# Reshaping a helical minibinder against a Nonomuraea barrel-like protein

The starting design was a 71-residue minibinder that laid two helices across the strands of its target, an allene oxide cyclase barrel-like domain-containing protein from Nonomuraea.

Target sequence, possibly one domain of the protein: MRKLALAAALTLTCAAVPASASTGGKCVTFANLSEHVTITTVVPGDPTTRVGEYGKSHSDFYDAAGKLVGTEEGQFVVYASADGKPFELFQYTSKIAGGTTFGGANISILNVISGGTTSMTAVGTGGWLRGKVGTRDFVFVGRPAPDQTRFTTTITLCG

Starting binder: MFDDDDLTIEELAKMMAQFQKEFFAKLSGSDGDSREARRKYAREMIRFMRFVQRKFDREFERVLRRLERRR

Predicted complex (target, then binder):
């Protein structure tokens, strides 16, 4: 659900996503999950930019009915790019709907906090998802506590 | 993929950014029809992400040892 979700965001009341699967379902999409992230800080970073922070994350993924459909464990470090902007190098493992996924990204923190879509790589590593490849996209929703963050997250795996 | 213990976090991040760019470009091409290409991409992704995971594991171990020394 990459940038077609942005076009669908202009028509968010439309759940239509162009079919990308050829033989009638080579792709599976877990769309618009509510992601609840808890961060465990190992090394604190700068209080404003987070640069220098090392940490671990745990996510719970909820579907539209509020049912827990997956979890994720991740690890990250926040660094400053050559022009001083904060980035997060992130690697994760997820369990979703009886399968497992693996992935990561170099994340622009400014893009995240401004409400932009961030795309991460994803590969299925176990269960019925094994061997599928695709994306894990997320959009910032809010930060209800210092160690808790909310995203809307879409995972698409094809194969 | 490189097994280079001298890599900094910034260098690893540049490798991740380049890998993502190439991976997304391959997904955007005519790869919806090719099971062989997708299996190749999956193997490449798993190899690279395991390399990233190993670098993270070493980095966290190093950092935690420094914090324990200060105690």
């Amino acid at each position: 659900m990459r940038k077609l979700a942005l076009a669908a965001a202009l028509t968010l009341t439309c759940a239509a996503v162009p079919a990308s699967a050829s033989t009638g379902g080579k792709c599976v999409t877990f769309a618009n999950l509510s992601e609840h992230v808890t961060i465990t800080t190992v090394v604190p970073g700068d209080p404003t930019t987070r640069v220098g922070e090392y940490g671990k994350s745990h996510s719970d993924f909820y579907d539209a009915a509020g049912k827990l459909v997956g979890t994720e464990e991740g690890q990250f470090v926040v660094y400053a790019s050559a022009d001083g902007k904060p980035f997060e190098l992130f690697q994760y493992t997820s369990k979703i709907a009886g399968g497992t996924t693996f992935g990561g990204a170099n994340i622009s923190i400014l893009n995240v906090i401004s409400g932009g879509t961030t795309s991460m790589t994803a590969v299925g590593t176990g269960g019925w998802l094994r061997g599928k490849v695709g994306t894990r996209d997320f959009v910032f929703v809010g930060r209800p506590a210092p160690d808790q963050t909310r995203f809307t997250t879409t995972i698409t795996l094809c194969g | 993929m490189f097994d280079d213990d001298d890599l900094t976090i910034e260098e690893l991040a540049k490798m991740m950014a380049q890998f993502q760019k190439e991976f997304f470009a391959k997904l955007s091409g005519s790869d919806g029809d090719s099971r062989e290409a997708r299996r190749k991409y999956a193997r490449e992704m798993i190899r690279f992400m395991r390399f990233v995971q190993r670098k993270f594991d070493r980095e966290f171990e190093r950092v935690l040892r420094r914090l324990e020394r200060r105690r």

The binder's first helix ran from target Val77 and Tyr79 past Leu89 to Thr121 and Val133. Its second returned across target Val123, Phe102 and Gln75, ending by Val42 and Tyr54. All structures and outcomes here were predicted by computer, and none was measured.

Each mutant was made from, and compared with, the baseline, meaning the best design up to that point. Replaced residues always belong to the binder, and the residues they touch to the target.

## The second helix across the strands

The first mutant had leucine in place of Ile46, threonine in place of Phe56, isoleucine in place of Val63 and glutamate in place of Leu64. Phe56 had covered target Gln75 to Val77, Leu89 and Gln91, while the others touched Val123, Tyr54 and Val42, respectively. Predicted affinity decreased sharply. Thr56 only grazed the target, and Glu64 left Val42. Uncovering these largely nonpolar surfaces probably contributed.

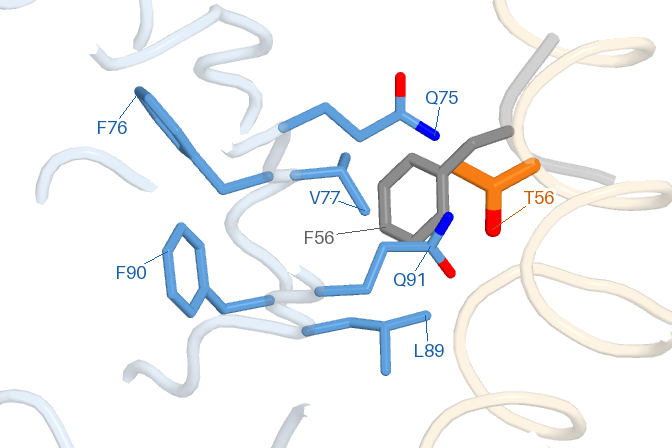
Threonine (orange) in place of Phe56 (gray), with target residues including Gln75, Leu89 and Gln91 in blue. In every panel, a dashed line is a polar contact in that particular model; the discussion ignores those that don't recur across predictions.

Next came tyrosine in place of both Met45 and Val52, with leucine in place of Phe56. Met45 had lain along target Thr121 to Val123, and Val52 had shared Gln91 with Phe56. This mutant came out ahead in the prediction and became the baseline. Tyr45 hydrogen-bonded to Thr121, Tyr52 reached Leu89 and bonded to the Phe90 backbone, and Leu56 kept Gln75. Tyrosine can cover a strand while bonding to it, which may have helped, though no replacement was tested alone.

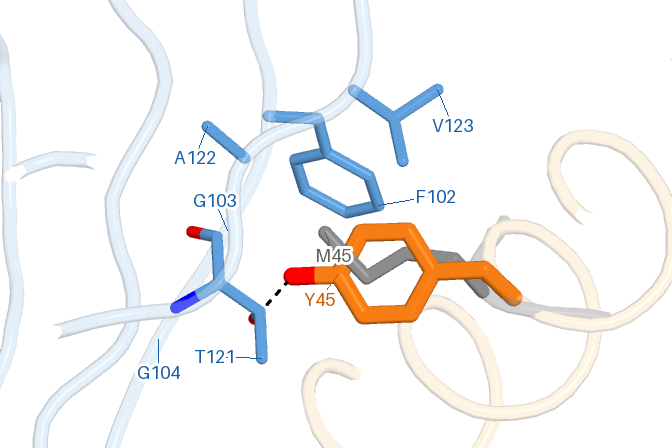
Tyrosine in place of Met45, with target Thr121, Ala122 and Val123.

Alanine in place of both Gln20 and Ile46 was combined with valine in place of Arg38 and isoleucine in place of Phe60. Gln20 had bonded to the target's Asn106 backbone, Ile46 had touched Val123 and Thr125, Arg38 had brushed Val133, and Phe60 had spanned Val42, Tyr54 and Gln75. The predicted loss was large. No reliable binding position emerged, so contacts could not explain it.

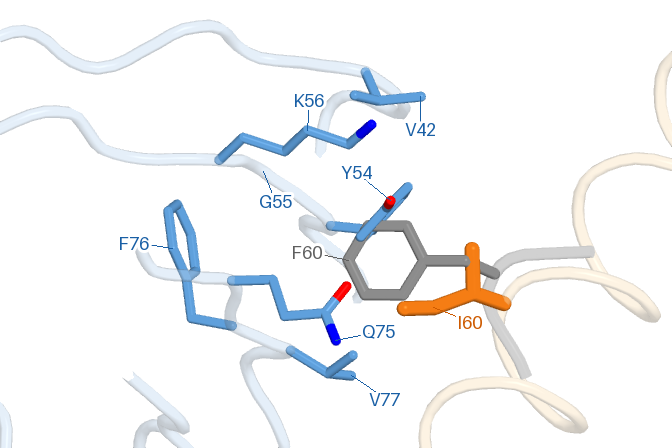
Isoleucine in place of Phe60, with target Val42, Tyr54 and Gln75.

Three neighbours of target Gln75 changed together, with arginine in place of Leu56, glutamate in place of Asp57 and tyrosine in place of Phe60. The set was expected to hurt. Arg56 moved to Gln91, Glu57 lost the aspartate's hydrogen bond, and Tyr60 left Gln75 and Phe76. A looser fit around Gln75 was a plausible cause.

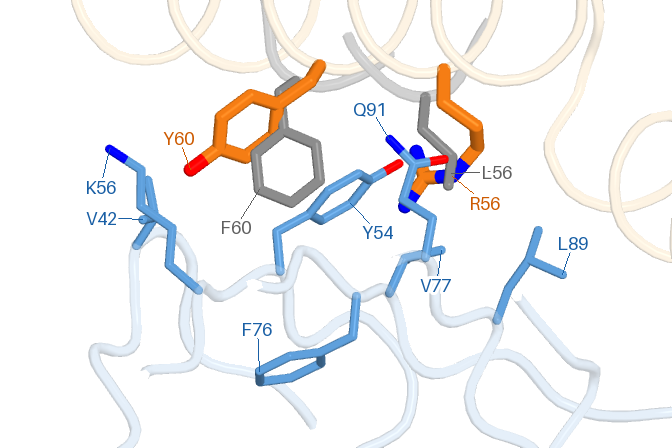
Tyrosine in place of Phe60 and arginine in place of Leu56, with target Tyr54, Lys56 and Gln91.

## Both helices around target Thr121

Another mutant carried aspartate in place of Phe23, glutamine in place of Leu27, isoleucine in place of Tyr52 and tyrosine in place of Val63. Phe23 had covered target Thr121 and Val123 and, with Leu27, Val133 and Gly134. Tyr52 had lain on Phe90, and Val63 on Val43 and Tyr54. The mutant came out far behind in the prediction. The binder shifted, and neither Asp23 nor Ile52 kept a stable contact. Polar side chains probably suited the patch around Val133 poorly.

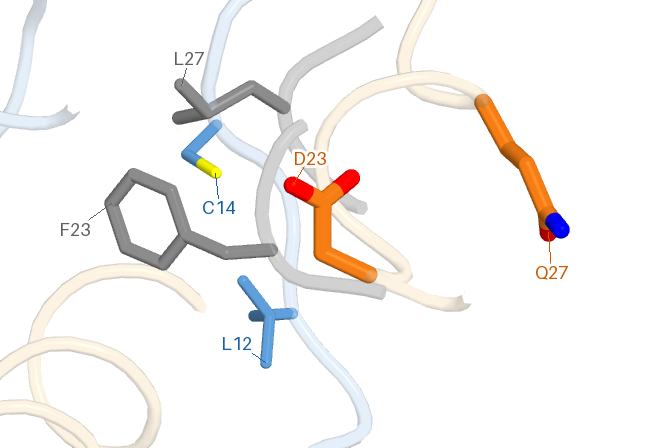
Aspartate in place of Phe23 and glutamine in place of Leu27, with target Leu12 and Cys14 and the old binder overlaid on the new pose.

Tryptophan in place of both Tyr45 and Arg50 came with serine in place of Glu10 and tyrosine in place of Ser34. Tyr45 had bonded to target Thr121 and Arg50 had touched Phe102, while the other two lacked regular partners. A large predicted loss followed. Trp50 kept Phe102 and Tyr34 found Val133 and Cys158, but Trp45 merely skimmed Val133. Its larger ring may not have fitted where tyrosine had.

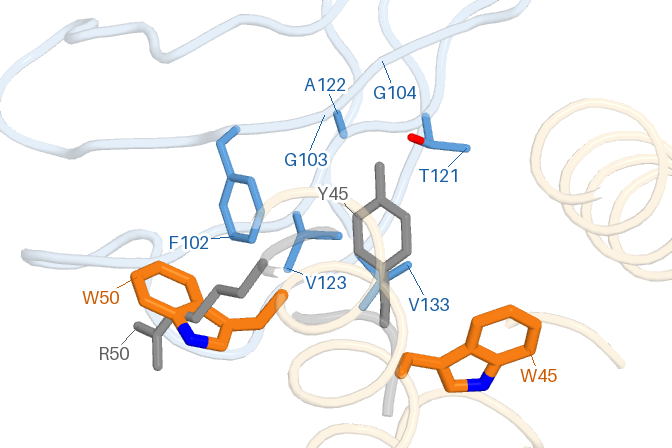
Tryptophan in place of Tyr45 and Arg50, with target Phe102, Thr121 and Val133.

Tyrosine in place of Phe23, leucine in place of Gln53 and alanine in place of Leu56 altered residues that had met target Thr121, Phe102 and Gln75, respectively. Predicted affinity fell steeply. The binder could not be placed with confidence, leaving the cause unresolved.

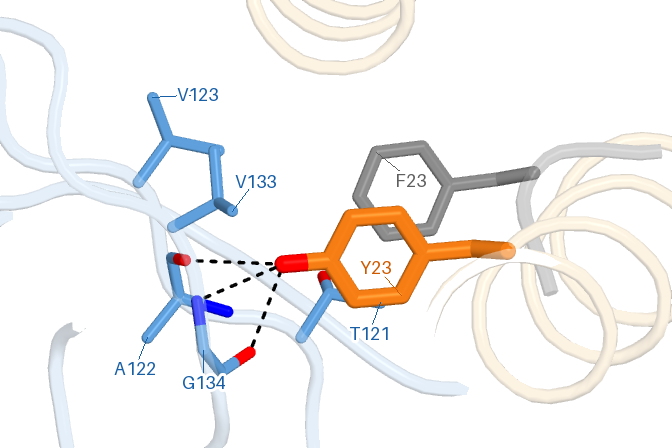
Tyrosine in place of Phe23, with target Thr121, Val123 and Val133.

## The edge at target Val42 and Tyr54

Valine in place of Glu10, leucine in place of Ala17 and tyrosine in place of Leu64 followed. Glu10 had no lasting contact, Ala17 had grazed target Asn106, and Leu64 had rested on Val42. These replacements were expected to hurt badly. Leu17 settled against Asn106, while Tyr64 hardly reached Val42. Such modest changes did not explain the size of the loss.

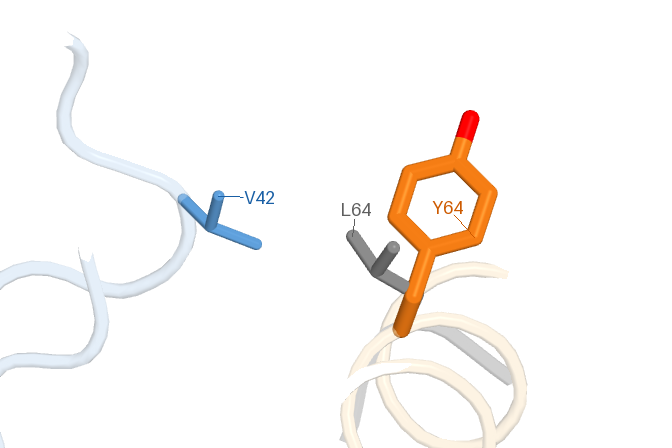
Tyrosine in place of Leu64, with target Val42.

The next mutant had glutamate in place of Asp33, isoleucine in place of Leu56 and tyrosine in place of Phe60. Asp33, in the loop, lacked a steady partner, while the other two had shared target Gln75. It finished far behind in the prediction. Ile56 moved to Leu89 and Gln91, and Tyr60 bonded to the backbones of Gly55, Lys56 and Phe76. Those bonds may not have repaid the cost of taking a hydroxyl out of water, or isoleucine may have fitted poorly.

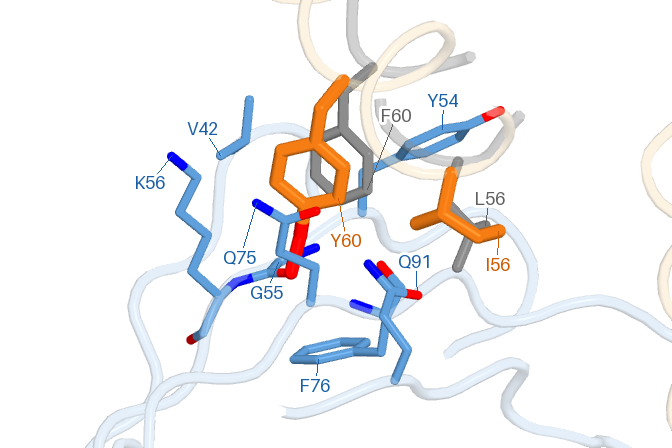
Tyrosine in place of Phe60 and isoleucine in place of Leu56, with target Gly55, Lys56, Phe76 and Gln91.

Valine in place of Arg38 and isoleucine in place of Phe60 returned, now with alanine in place of Val63 and tyrosine in place of Leu67. Phe60 and Val63 had shared target Tyr54, while Arg38 had only brushed Gly159 and its surroundings, and Leu67 Val42 and Val43. Predicted affinity increased, and all four replacements entered the baseline. Tyr67 lay against Val43 and Pro44, Val38 met Gly159, and Ile60 and Ala63 kept Tyr54. Extending the nonpolar contact along this edge may have helped. Val38 and Ile60 had earlier been part of a heavy predicted loss, a reminder that a combination's outcome need not apply to each member.

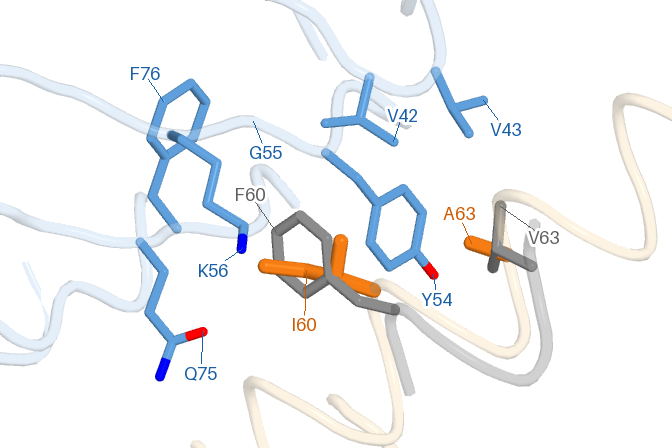
Isoleucine in place of Phe60 and alanine in place of Val63, with target Val42, Val43 and Tyr54.

## The central strands and their rim

Isoleucine in place of both Phe23 and Leu56 accompanied lysine in place of Arg35. Phe23 had touched target Thr121 and Val123, Leu56 had met Gln75 and Leu89, and Arg35 had bonded to the Gly159 backbone. The result was a predicted loss. Ile56 kept the same partners, but Ile23 and Lys35 made only glancing contacts, suggesting that the ring or the arginine's bond was missed.

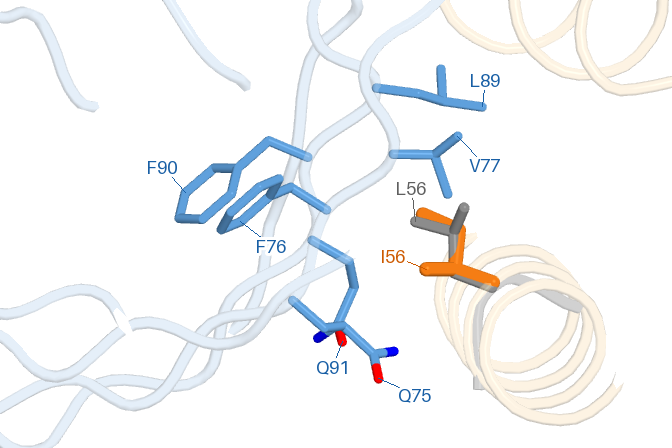
Isoleucine in place of Leu56, with target Gln75 and Leu89.

Glutamine in place of both Phe19 and Asp57 was paired with phenylalanine in place of Lys26. Phe19 had touched target Thr121, Asp57 had skimmed Lys56 and Gln75, and Lys26 had no regular partner. The prediction was essentially unchanged, and the baseline stayed. Gln19 and Phe26 held no contacts, while binder Tyr45 bonded to Thr121, perhaps compensating for the missing ring.

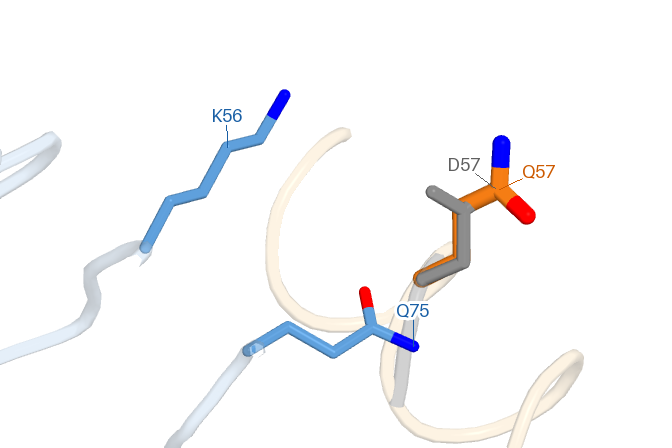
Glutamine in place of Asp57, with target Lys56 and Gln75.

Then came phenylalanine in place of Ala42, aspartate in place of Ala63, isoleucine in place of Leu64 and leucine in place of Tyr67. The old residues had touched target Gly131, Tyr54, Val42 and the Val43–Pro44 pair, respectively. Predicted affinity dropped heavily. Phe42 reached Val133 and Asp63 stayed on Tyr54, but Ile64 scarcely met Val42 and Leu67 disengaged. Reduced nonpolar cover at that edge probably played a part.

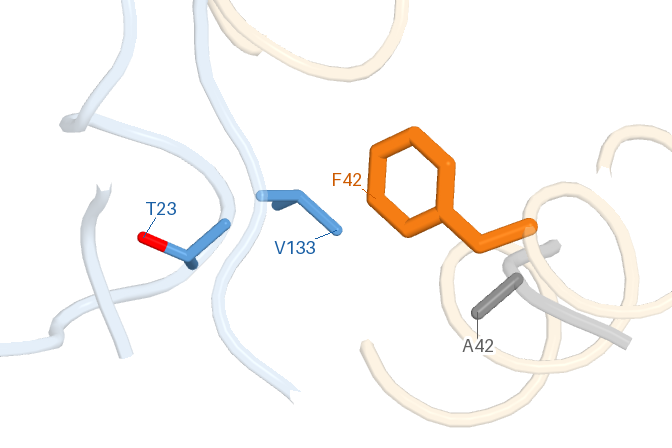
Phenylalanine in place of Ala42, with target Thr23 and Val133 and the old binder overlaid on the new pose.

Arginine in place of Lys21 joined alanine in place of Ile46 and valine in place of Tyr52. Lys21 had no stable contact, Ile46 had touched target Val123 and Thr125, and Tyr52 had bonded to the Phe90 and Ala105 backbones. The mutant came out about level in the prediction and was not kept. Ala46 met Phe102, Val52 retained only Gln91, and binder Met16 regained Leu89. Despite its extensive contacts, Tyr52 appeared dispensable in this setting.

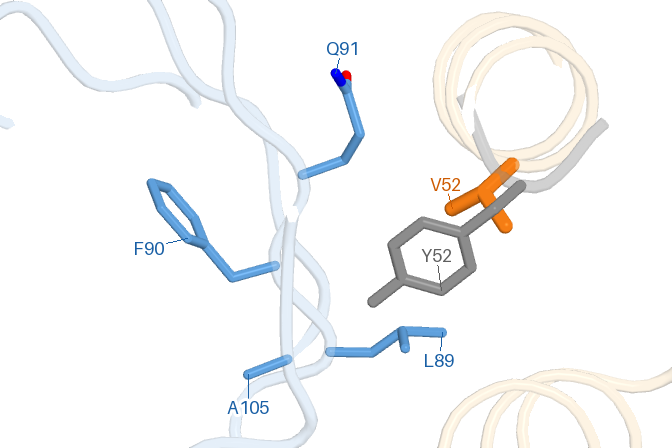
Valine in place of Tyr52, with target Leu89, Phe90, Gln91 and Ala105.

Leucine in place of Ile9, tyrosine in place of Arg35 and glutamate in place of Leu56 were tried together. Ile9 had rested on target Val77 and Tyr79, Arg35 had held Gly159 near the similarly charged Lys132, and Leu56 had bridged Gln75 and Leu89. The combination was expected to hurt greatly. No dependable complex was modelled, so a penalty for charge beside Leu89 remained a guess.

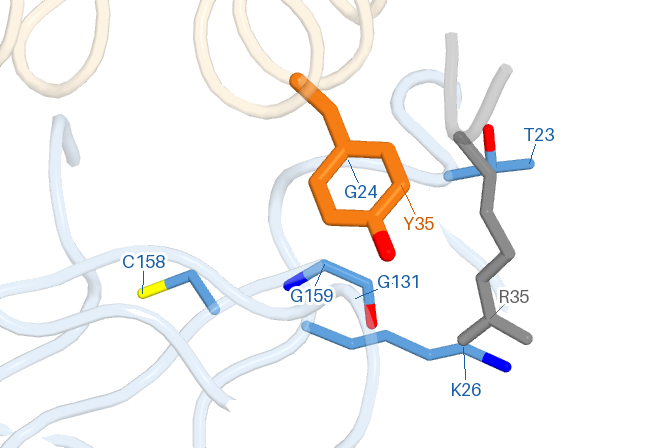
Tyrosine in place of Arg35, overlaid on the earlier pose, with target Gly24, Cys158 and Gly159.

## The first helix over target Thr121 and Val123

One mutant combined threonine in place of Gln20, leucine in place of Phe23 and asparagine in place of Arg39. Gln20 had bonded to the target's Asn106 backbone, Phe23 had covered Thr121 and Val123, and Arg39 had grazed Gly131. It fell far behind in the prediction. Thr20 turned to Thr121, Leu23 traded Val123 for Val133, and Asn39 had no steady partner. The shorter side chains may have lacked the necessary reach.

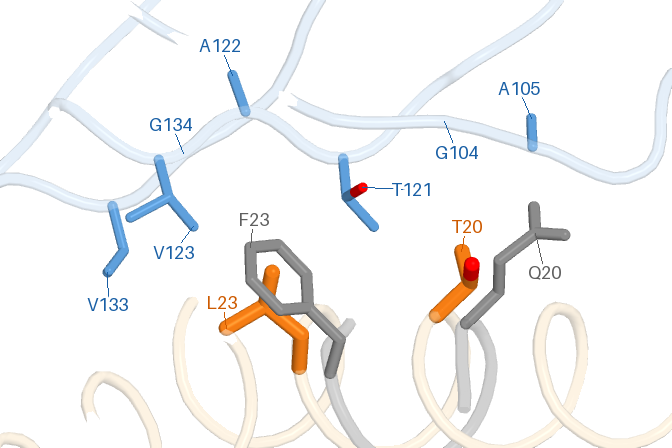
Leucine in place of Phe23 and threonine in place of Gln20, with target Ala105, Thr121 and Val133.

Glutamine in place of Phe23, leucine in place of Ala63 and lysine in place of Tyr67 changed the cover over target Thr121 and Val123, Tyr54, and Val43 and Pro44, respectively. Predicted affinity decreased greatly. Leu63 added a bond from its backbone to Tyr54, but Gln23 hardly met Thr121 and Lys67 lost Pro44. Removing aromatic rings from both patches was a likely reason.

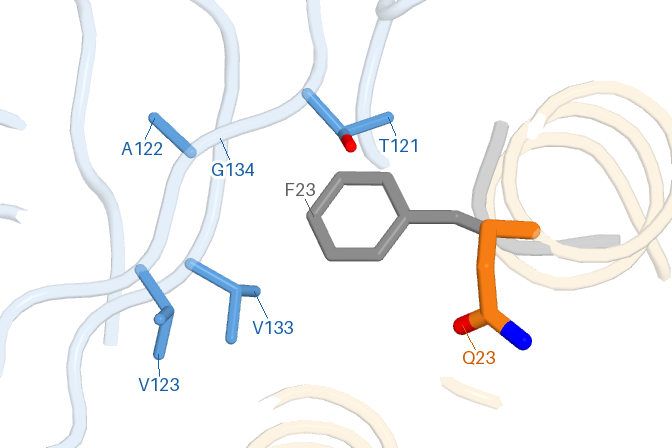
Glutamine in place of Phe23, with target Thr121, Val123 and Val133.

## What the target wants from a binder

The best design in the predictions carried six replacements: Val38, Tyr45, Tyr52, Leu56, Ile60 and Ala63 along the second helix, and in addition a seventh, Tyr67, near its end.

Its sequence: MFDDDDLTIEELAKMMAQFQKEFFAKLSGSDGDSREAVRKYAREYIRFMRFYQRKLDREIERALRRYERRR

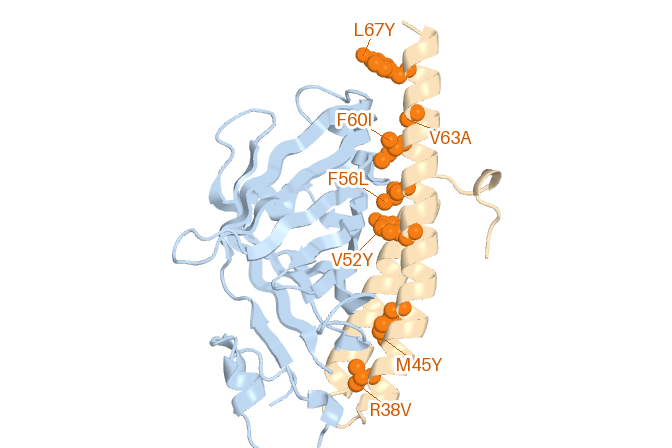
The final complex, with the target pale blue, the binder pale orange and side chains that differ from the start as orange spheres.

The predictions favored a broad, mostly nonpolar face, although replacements always came in groups, so each preference is an inference. On the binder's first helix they favored phenylalanine at 23, over target Thr121 and Val123, since every mutant that changed it lost ground. Both mutants lacking binder Gln20 also did poorly. Binder Met16, Phe24 and Met49 lined the interface but were never varied.

On the second helix, the predictions favored leucine at 56 by target Gln75 and Leu89, and nonpolar residues at 60, 63 and 64 around target Val42 and Tyr54. They also favored tyrosine at 67 against target Val43 and Pro44. Binder Tyr45 and Tyr52 arrived with a predicted gain, but Tyr45 was not a steady contact in the final design, and smaller residues at 46 and 52 were tolerated together.

The predictions disfavored combinations with charged, small or beta-branched residues at binder position 56, tyrosine at 60, tryptophan at 45, or a replacement for Leu64. Added hydrogen bonds were no guarantee of a predicted gain.